# Side-chain replacements in a minibinder against a bacterial universal stress protein

This site on a bacterial universal stress protein posed a mixed chemical problem. A binder had to meet a strand edge offering backbone hydrogen bonds, a largely nonpolar helix face beside it, and charged side chains around the rim.

Target sequence: MLQLKRILCPTDFSEAARRAFDLAIPLAEAFGAELYVIHVIPALPYVEPRPTYHFDVPEYERALHEEAERQMVAFVNELATRVVIHPIIAHGDVAAQILRAAEEQAVDMIVIATHGRTGWRHLVFGSVAEKIVRLARCPVLTVRQPSA

Starting binder, 81 residues: SKKLKEKLLEQLRKAMGPDDTFTFHGFSDNDIVEVGIALLELYKEGKAEFNEPIDPEELKEILEEADEWEKEQAKEEKRNQ

The two are predicted to dock like this:
């Protein structure tokens, strides 16, 4: 008999990412599972040292993290569910951080939205969902949002 | 269970909308059946919402078949104890 206790759901706070929760929330309710909602702040691009030292990378990263925390609170509130939710904000390579969180939290599955044919990430290369499917050590349920 | 899996997946795809797709990776057929039954039973109880309503006759038929499948799984678990 299938037992689901911990389900990981990545989000970039978009409506496309929300589609994965249309399945993940009922699944968590049905099996008494808890949701781990992860957002990954991508690594900053390399910036050459500059003659002026007014740019403060650690302060900028803190601002990005604080904004991500506000977006996570709003996102979770909009889900309007009684399922227990554990928000996670990580920094770095998106697929790598999702895979790391899945292992660290010992999740029983990942539910992840794929990008549809819209959005800047519709190109065939570098799909996060494709990397997760290929590399995850737990079952993965992918959800594709149709074009509007 | 393979036949029931496909019936459950067909019903879930209809309920999510004609253009929505979802794919199970690394699940057994029995796991997919269990997931599908759980989702449809929550819908029947009014505890889950989908984008499209499920035909009540189709829901009744598939849940009756699911009930027989679950009874058979329970018998197999007892024999393996």
């Amino acid at each position: 008999m299938l037992q689901l206790k911990r389900i990981l759901c990545p989000t970039d706070f978009s409506e496309a990412a929300r589609r994965a929760f249309d399945l993940a929330i009922p699944l968590a309710e049905a099996f008494g599972a808890e949701l781990y909602v992860i957002h990954v702040i991508p690594a900053l691009p390399y910036v050459e040292p500059r003659p002026t030292y007014h740019f403060d990378v650690p302060e900028y990263e803190r601002a990005l993290h604080e904004e991500a925390e506000r977006q996570m609170v709003a996102f979770v509130n909009e889900l309007a569910t009684r399922v227990v939710i554990h928000p996670i904000i990580a920094h770095g390579d998106v697929a790598a951080q999702i895979l790391r969180a899945a292992e660290e939290q010992a999740v029983d599955m990942i539910v992840i939205a794929t990008h549809g044919r819209t959005g800047w990430r519709h190109l065939v290369f570098g799909s996060v969902a494709e990397k997760i499917v290929r590399l995850a050590r737990c079952p993965v349920l992918t959800v594709r949002q149709p074009s509007a | 269970s393979k036949k029931l899996k496909e019936k459950l997946l067909e019903q879930l795809r209809k309920a999510m909308g004609p253009d929505d797709t979802f794919t199970f990776h690394g699940f057994s057929d029995n796991d997919i059946v269990e997931v599908g039954i759980a989702l449809l039973e929550l819908y029947k109880e009014g505890k889950a919402e989908f984008n499209e309503p499920i035909d009540p006759e189709e829901l009744k038929e598939i849940l009756e078949e699911a009930d027989e499948w679950e009874k058979e799984q329970a018998k197999e678990e007892k024999r393996n104890q």

In the starting design, the binder's strand from T21 to H25 paired with target V140 to R144, while its second helix lay across the target's helix face and N-terminus. All structures and binding effects described here were computed by a predictive model, not measured. Each design was made from the running best, initially the starting sequence, and compared with it.

## 1. T21W and L39K

Binder T21 formed a backbone hydrogen bond with target R144, and L39, in the second helix, rested against target P26 and L27. With T21W and L39K, the binder was predicted to bind far less tightly. W21 kept the backbone bond, but K39 only grazed target L23. Placing a charge at a nonpolar patch was a plausible cause, although the two replacements were not separated.

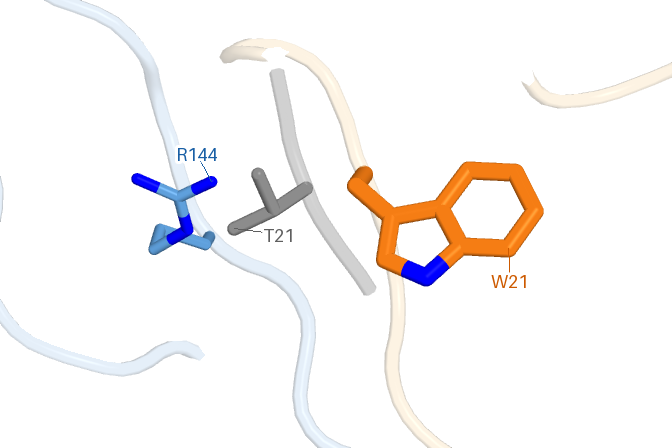
T21W beside target R144, with the old side chain gray, the new one orange and the target blue. Throughout, dashed lines are the polar contacts of just the one model drawn; only those that persist from model to model count as bonds in the text.

## 2. H25N and F27Q

Binder H25 hydrogen-bonded to target V140 and T142 and touched V133, while loop residue F27 nestled among target M109, P139, V140 and L141. Relative to the running best, H25N and F27Q made a far poorer predicted binder. The model could not place this design reliably, so losing the phenyl ring's nonpolar contacts remained only a possible explanation.

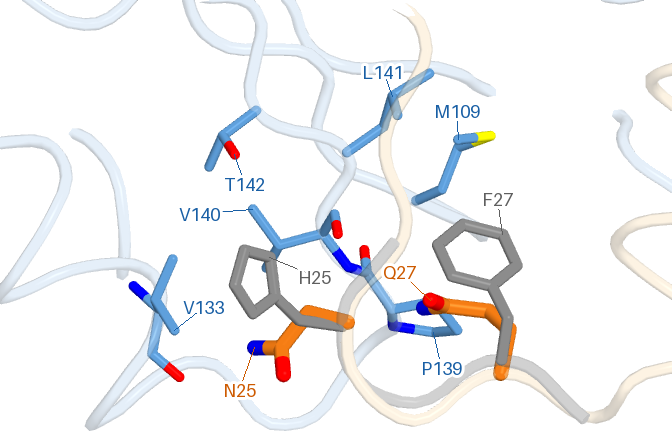
H25N and F27Q laid onto the earlier design's pose, with target M109, V133 and P139 to T142.

## 3. D20E and E34D

Binder loop residue D20 formed a salt bridge with target R19 and touched P146. In the second helix, E34 met target M1 and L2 and hydrogen-bonded to the L2 backbone. Carrying D20E and E34D, the binder was expected to attach more firmly, and it became the running best.

D34 preserved the N-terminal contacts. E20 kept the salt bridge and now lay against target R19, though near the like-charged target D22, and binder T21 gained a hydrogen bond to the target R144 backbone. Glutamate's longer reach may have helped, but neither replacement was tested alone.

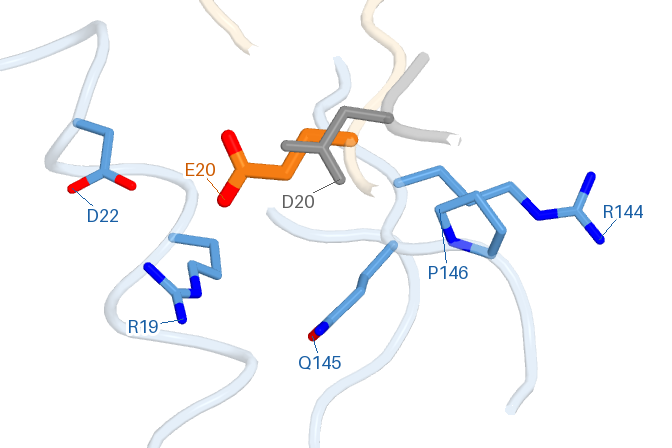
D20E with target R19, D22, R144, Q145 and P146.

## 4. A38L

Binder A38, in the second helix, touched target F31. With A38L, the modelled binder held the target less tightly. L38 reached target A30 as well as F31, and binder D19 gained a hydrogen bond to target R144. However, binder M16 lost target L23, and binder E20 no longer lay against target R19. The larger side chain may have shifted the whole binder.

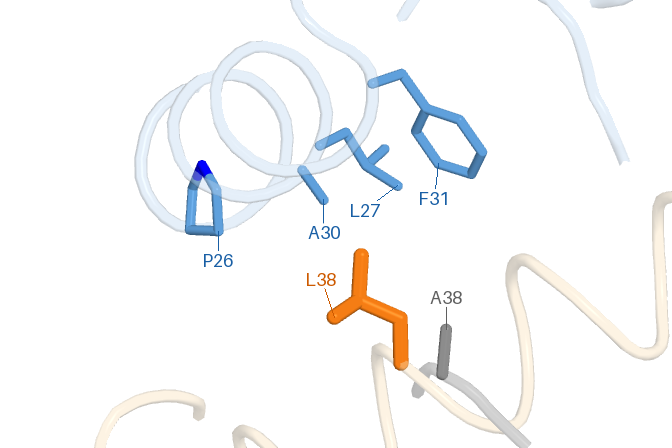
A38L with target P26, L27, A30 and F31, the old binder laid onto the new pose.

## 5. D31V

Binder D31, early in the second helix, leaned on target L2. D31V made a far poorer predicted binder than the running best. No dependable arrangement emerged, so contacts could not explain the loss, although valine generally suits the start of a helix less well than aspartate does.

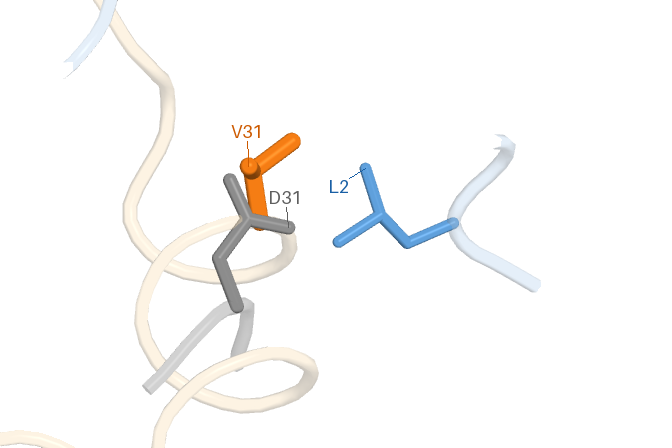
D31V beside target L2.

## 6. F22L

Binder strand residue F22 contacted target L23 and L141. Carrying F22L, the binder was predicted to attach far more firmly, and this design became the running best. L22 retained only the L141 contact. Binder E20 gained a hydrogen bond to target Q145 and binder A48 met target P26, while binder M16 left target L23 and T21 lost its added hydrogen bond. The smaller nonpolar side chain perhaps let the surrounding interface settle more favorably.

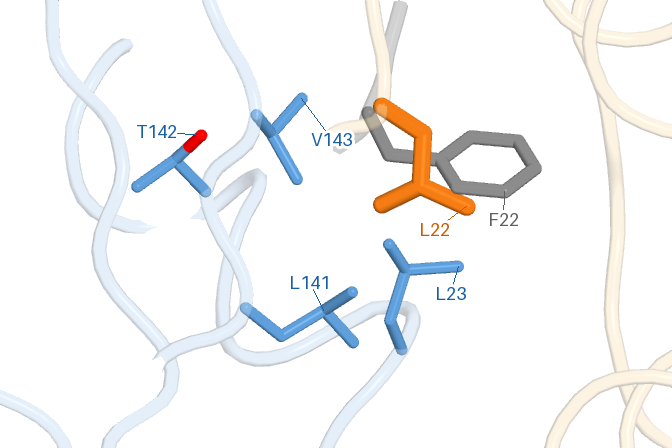
F22L with target L23, L141, T142 and V143.

## 7. E20D and T23M

Binder E20 engaged target R19 and Q145, and binder T23 paired with the backbone of target T142. With E20D and T23M, computed binding was far weaker. The salt bridge and backbone pairing survived, but D20 did not reach Q145. That loss may have mattered, as may the removal of a strand-favoring threonine.

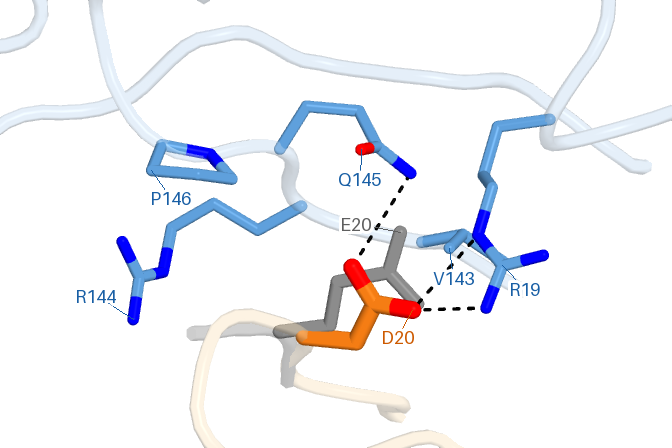
E20D with target R19 and V143 to P146.

## 8. G26Y and V35W

Binder loop residue G26 brushed target P139, and helix residue V35 sat against target L27. Relative to the running best, G26Y and V35W gave a far poorer binder in the prediction. Its placement was uncertain. Tryptophan may have crowded the helix face, or the loop may have needed glycine's flexibility.

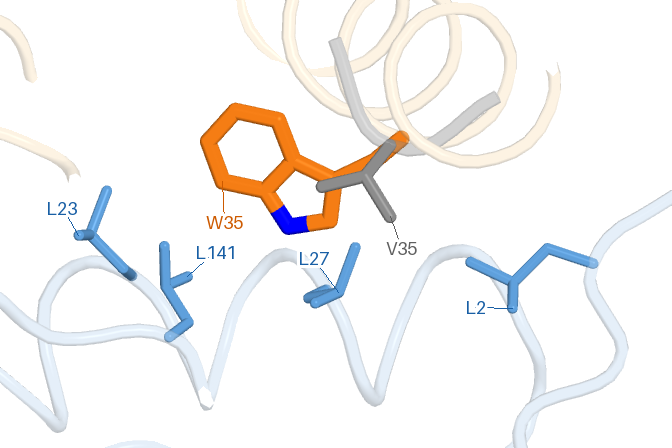
V35W with target L2, L23, L27 and L141.

## 9. T21S

Binder T21 held target R144 backbone to backbone. Carrying T21S, the binder was expected to attach about as firmly, and the running best stood. S21 made the same bond, suggesting that threonine's methyl group contributed little.

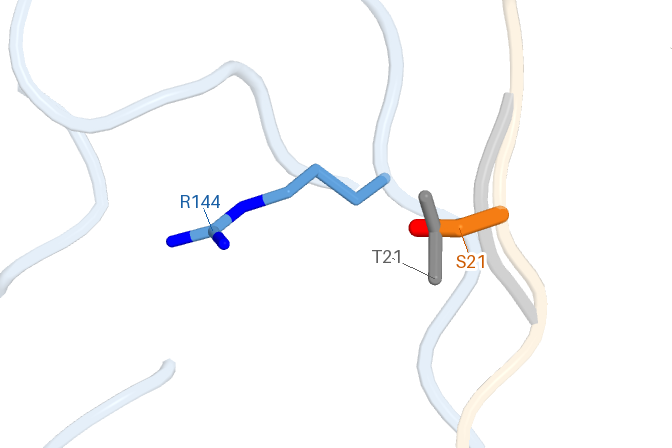
T21S beside target R144.

## 10. F27S

Binder F27 covered the patch formed by target M109, P139, V140 and L141. With F27S, the binder was predicted to bind far less tightly. Serine kept only a glancing contact with P139. This single replacement suggested that the patch needed substantial nonpolar bulk, consistent with the earlier design containing F27Q.

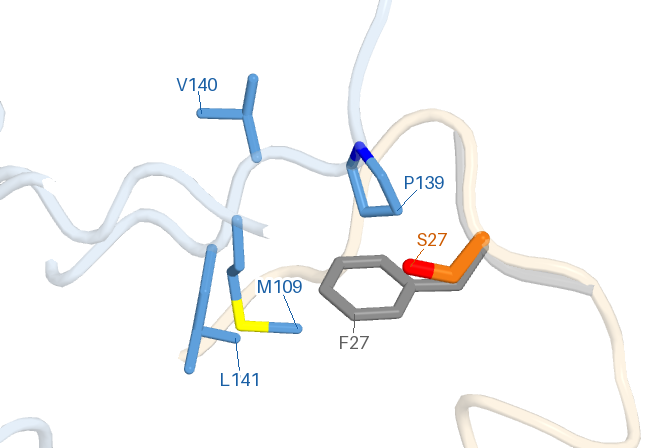
F27S with target M109, P139, V140 and L141.

## 11. L42A

Binder L42, in the second helix, pressed against target P26, L27 and A30. L42A made a better predicted binder than the running best and was carried forward. A42 only skimmed P26, while binder L39 gained contact with target L23. Trimming the side chain may have let the helix seat more comfortably.

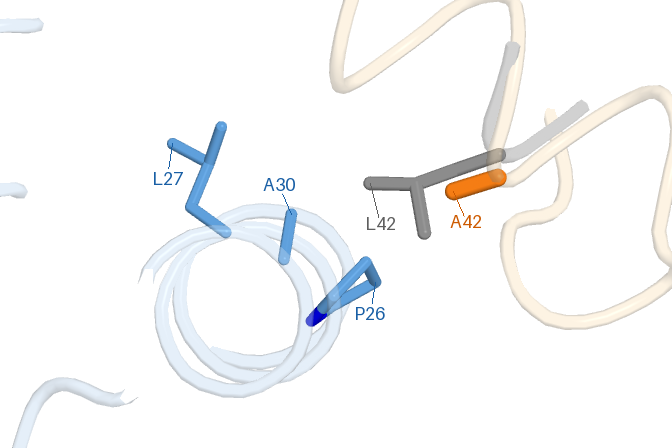
L42A with target P26, L27 and A30.

## 12. T21E

Binder T21 still met target R144 only through the backbone. Carrying T21E, the modelled binder attached with roughly equal firmness, and the replacement was not kept. E21 retained that bond and added side-chain contact and a salt bridge with R144. The cost of stripping water from the charges may have offset their attraction.

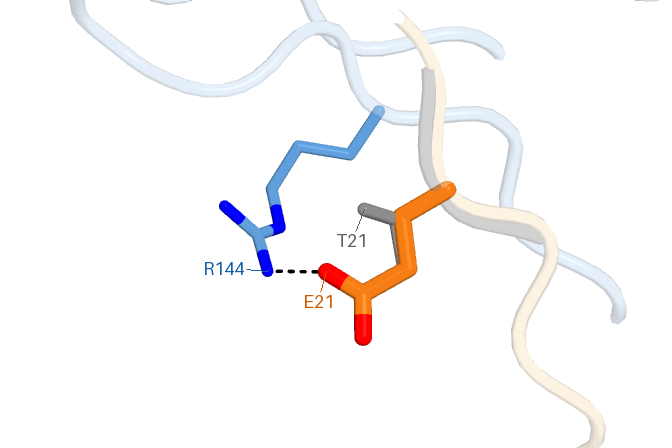
T21E beside target R144.

## 13. A42S

Binder A42 made slight contact with target P26. With A42S, predicted binding was about as tight, and alanine stayed. S42 lightly touched target P26 and A30. Small size seemed to matter more here than polarity.

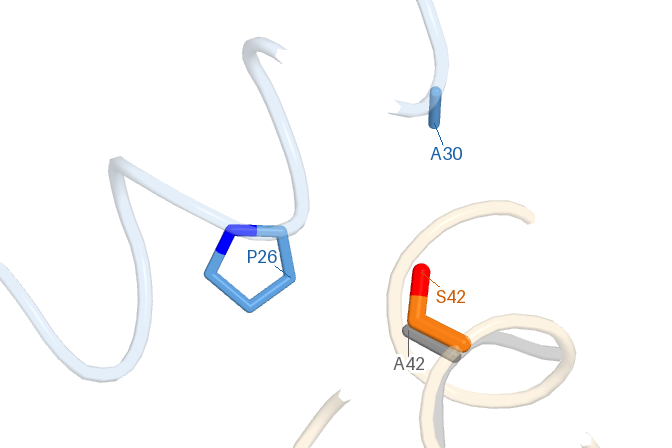
A42S with target P26 and A30.

## 14. E20D and F27W

Binder E20 contacted target R19 and Q145, and binder F27 lay on target M109 and P139 to L141. Relative to the running best, E20D and F27W made a far poorer predicted binder. D20 kept only its salt bridge. W27 hydrogen-bonded to the target V140 backbone but lost L141. The larger ring may have fitted badly, but E20D also appeared in the much weaker design 7, so either replacement could have been responsible.

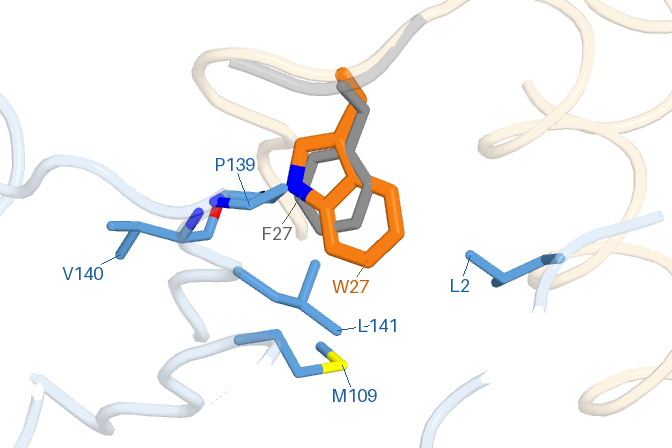
F27W with target L2, M109, P139, V140 and L141.

## 15. H25E

Binder H25 touched target V133, V140 and T142, pairing with the V140 backbone and hydrogen-bonding to T142. Carrying H25E, the binder was expected to attach about as firmly, and histidine was retained. E25 lost the T142 contacts but kept V133 and the backbone bond, which were probably the more important interactions.

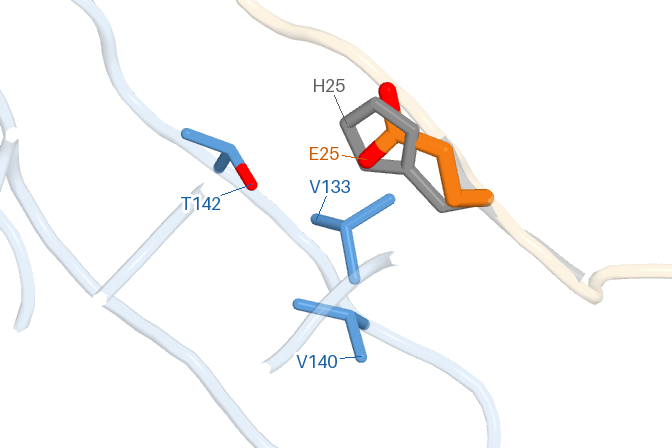
H25E with target V133, V140 and T142.

## 16. F50V

Binder F50, in a loop after the second helix, only grazed target R19 and L23. With F50V, computed binding was far weaker. V50 had no consistent target contact, and binder A48 lost target P26, while binder A42, Y43 and K47 gained contacts with target P26, R19 and E29, respectively. These shifts did not readily explain so large a loss. The phenyl ring may have supported the binder's own fold.

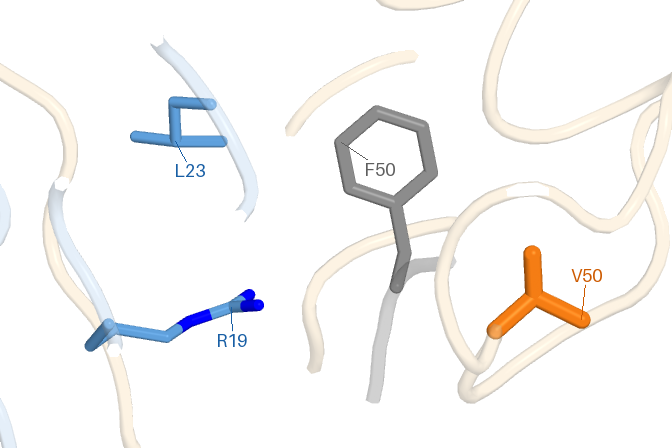
F50V with target R19 and L23.

## 17. Q81R

Q81, the binder's C-terminal residue, had no lasting contact with the target. Q81R made a binder predicted to be roughly equivalent to the running best, and it was not kept. R81 also stayed clear of the target, which likely explained the result.

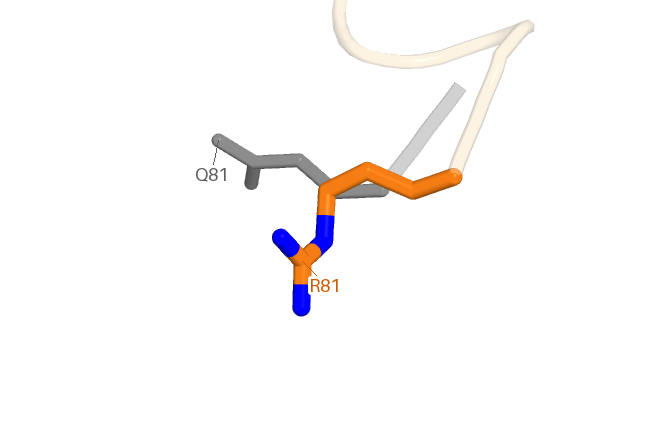
Q81R, with no target residue near enough to draw.

## The overall best and what this target favored

Design 11 was the overall best, carrying D20E, F22L, E34D and L42A. It was predicted to bind far better than the start, with a confidently modelled interface.

Final sequence: SKKLKEKLLEQLRKAMGPDETLTFHGFSDNDIVDVGIALLEAYKEGKAEFNEPIDPEELKEILEEADEWEKEQAKEEKRNQ

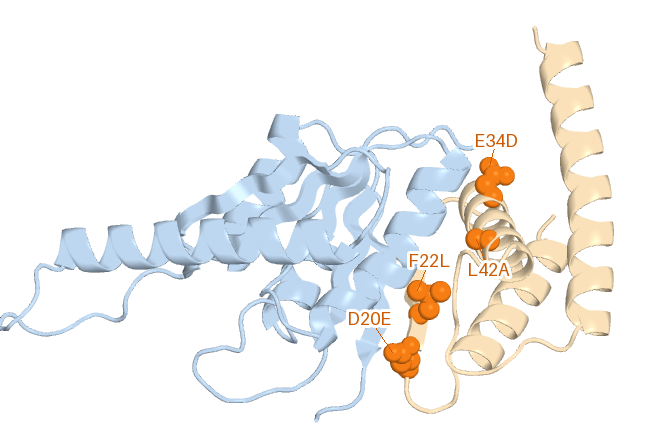
The final complex, with the target pale blue, the binder pale orange and side chains that differ from the start as orange spheres.

The predictions favored a binder strand whose positions 21, 23 and 25 paired with the backbone of target R144, T142 and V140. Position 21 tolerated serine or glutamate, and 25 tolerated glutamate. Around target L141, leucine was preferred to phenylalanine at binder position 22, alongside the unvaried F24 and a phenylalanine at 27. At the rim, binder E20 facing target R19 and Q145, and D34 facing the target's N-terminus, were favored as a pair.

Against the target's helix, the best design kept nonpolar V35 and L39, with small side chains at 38 and 42. The predictions argued against leucine at either of those two positions, serine at 27, and valine at 31 or 50. Lysine at 39, aspartate at 20 and larger aromatics at 26, 27 or 35 were also suspect, though the evidence came only from paired replacements.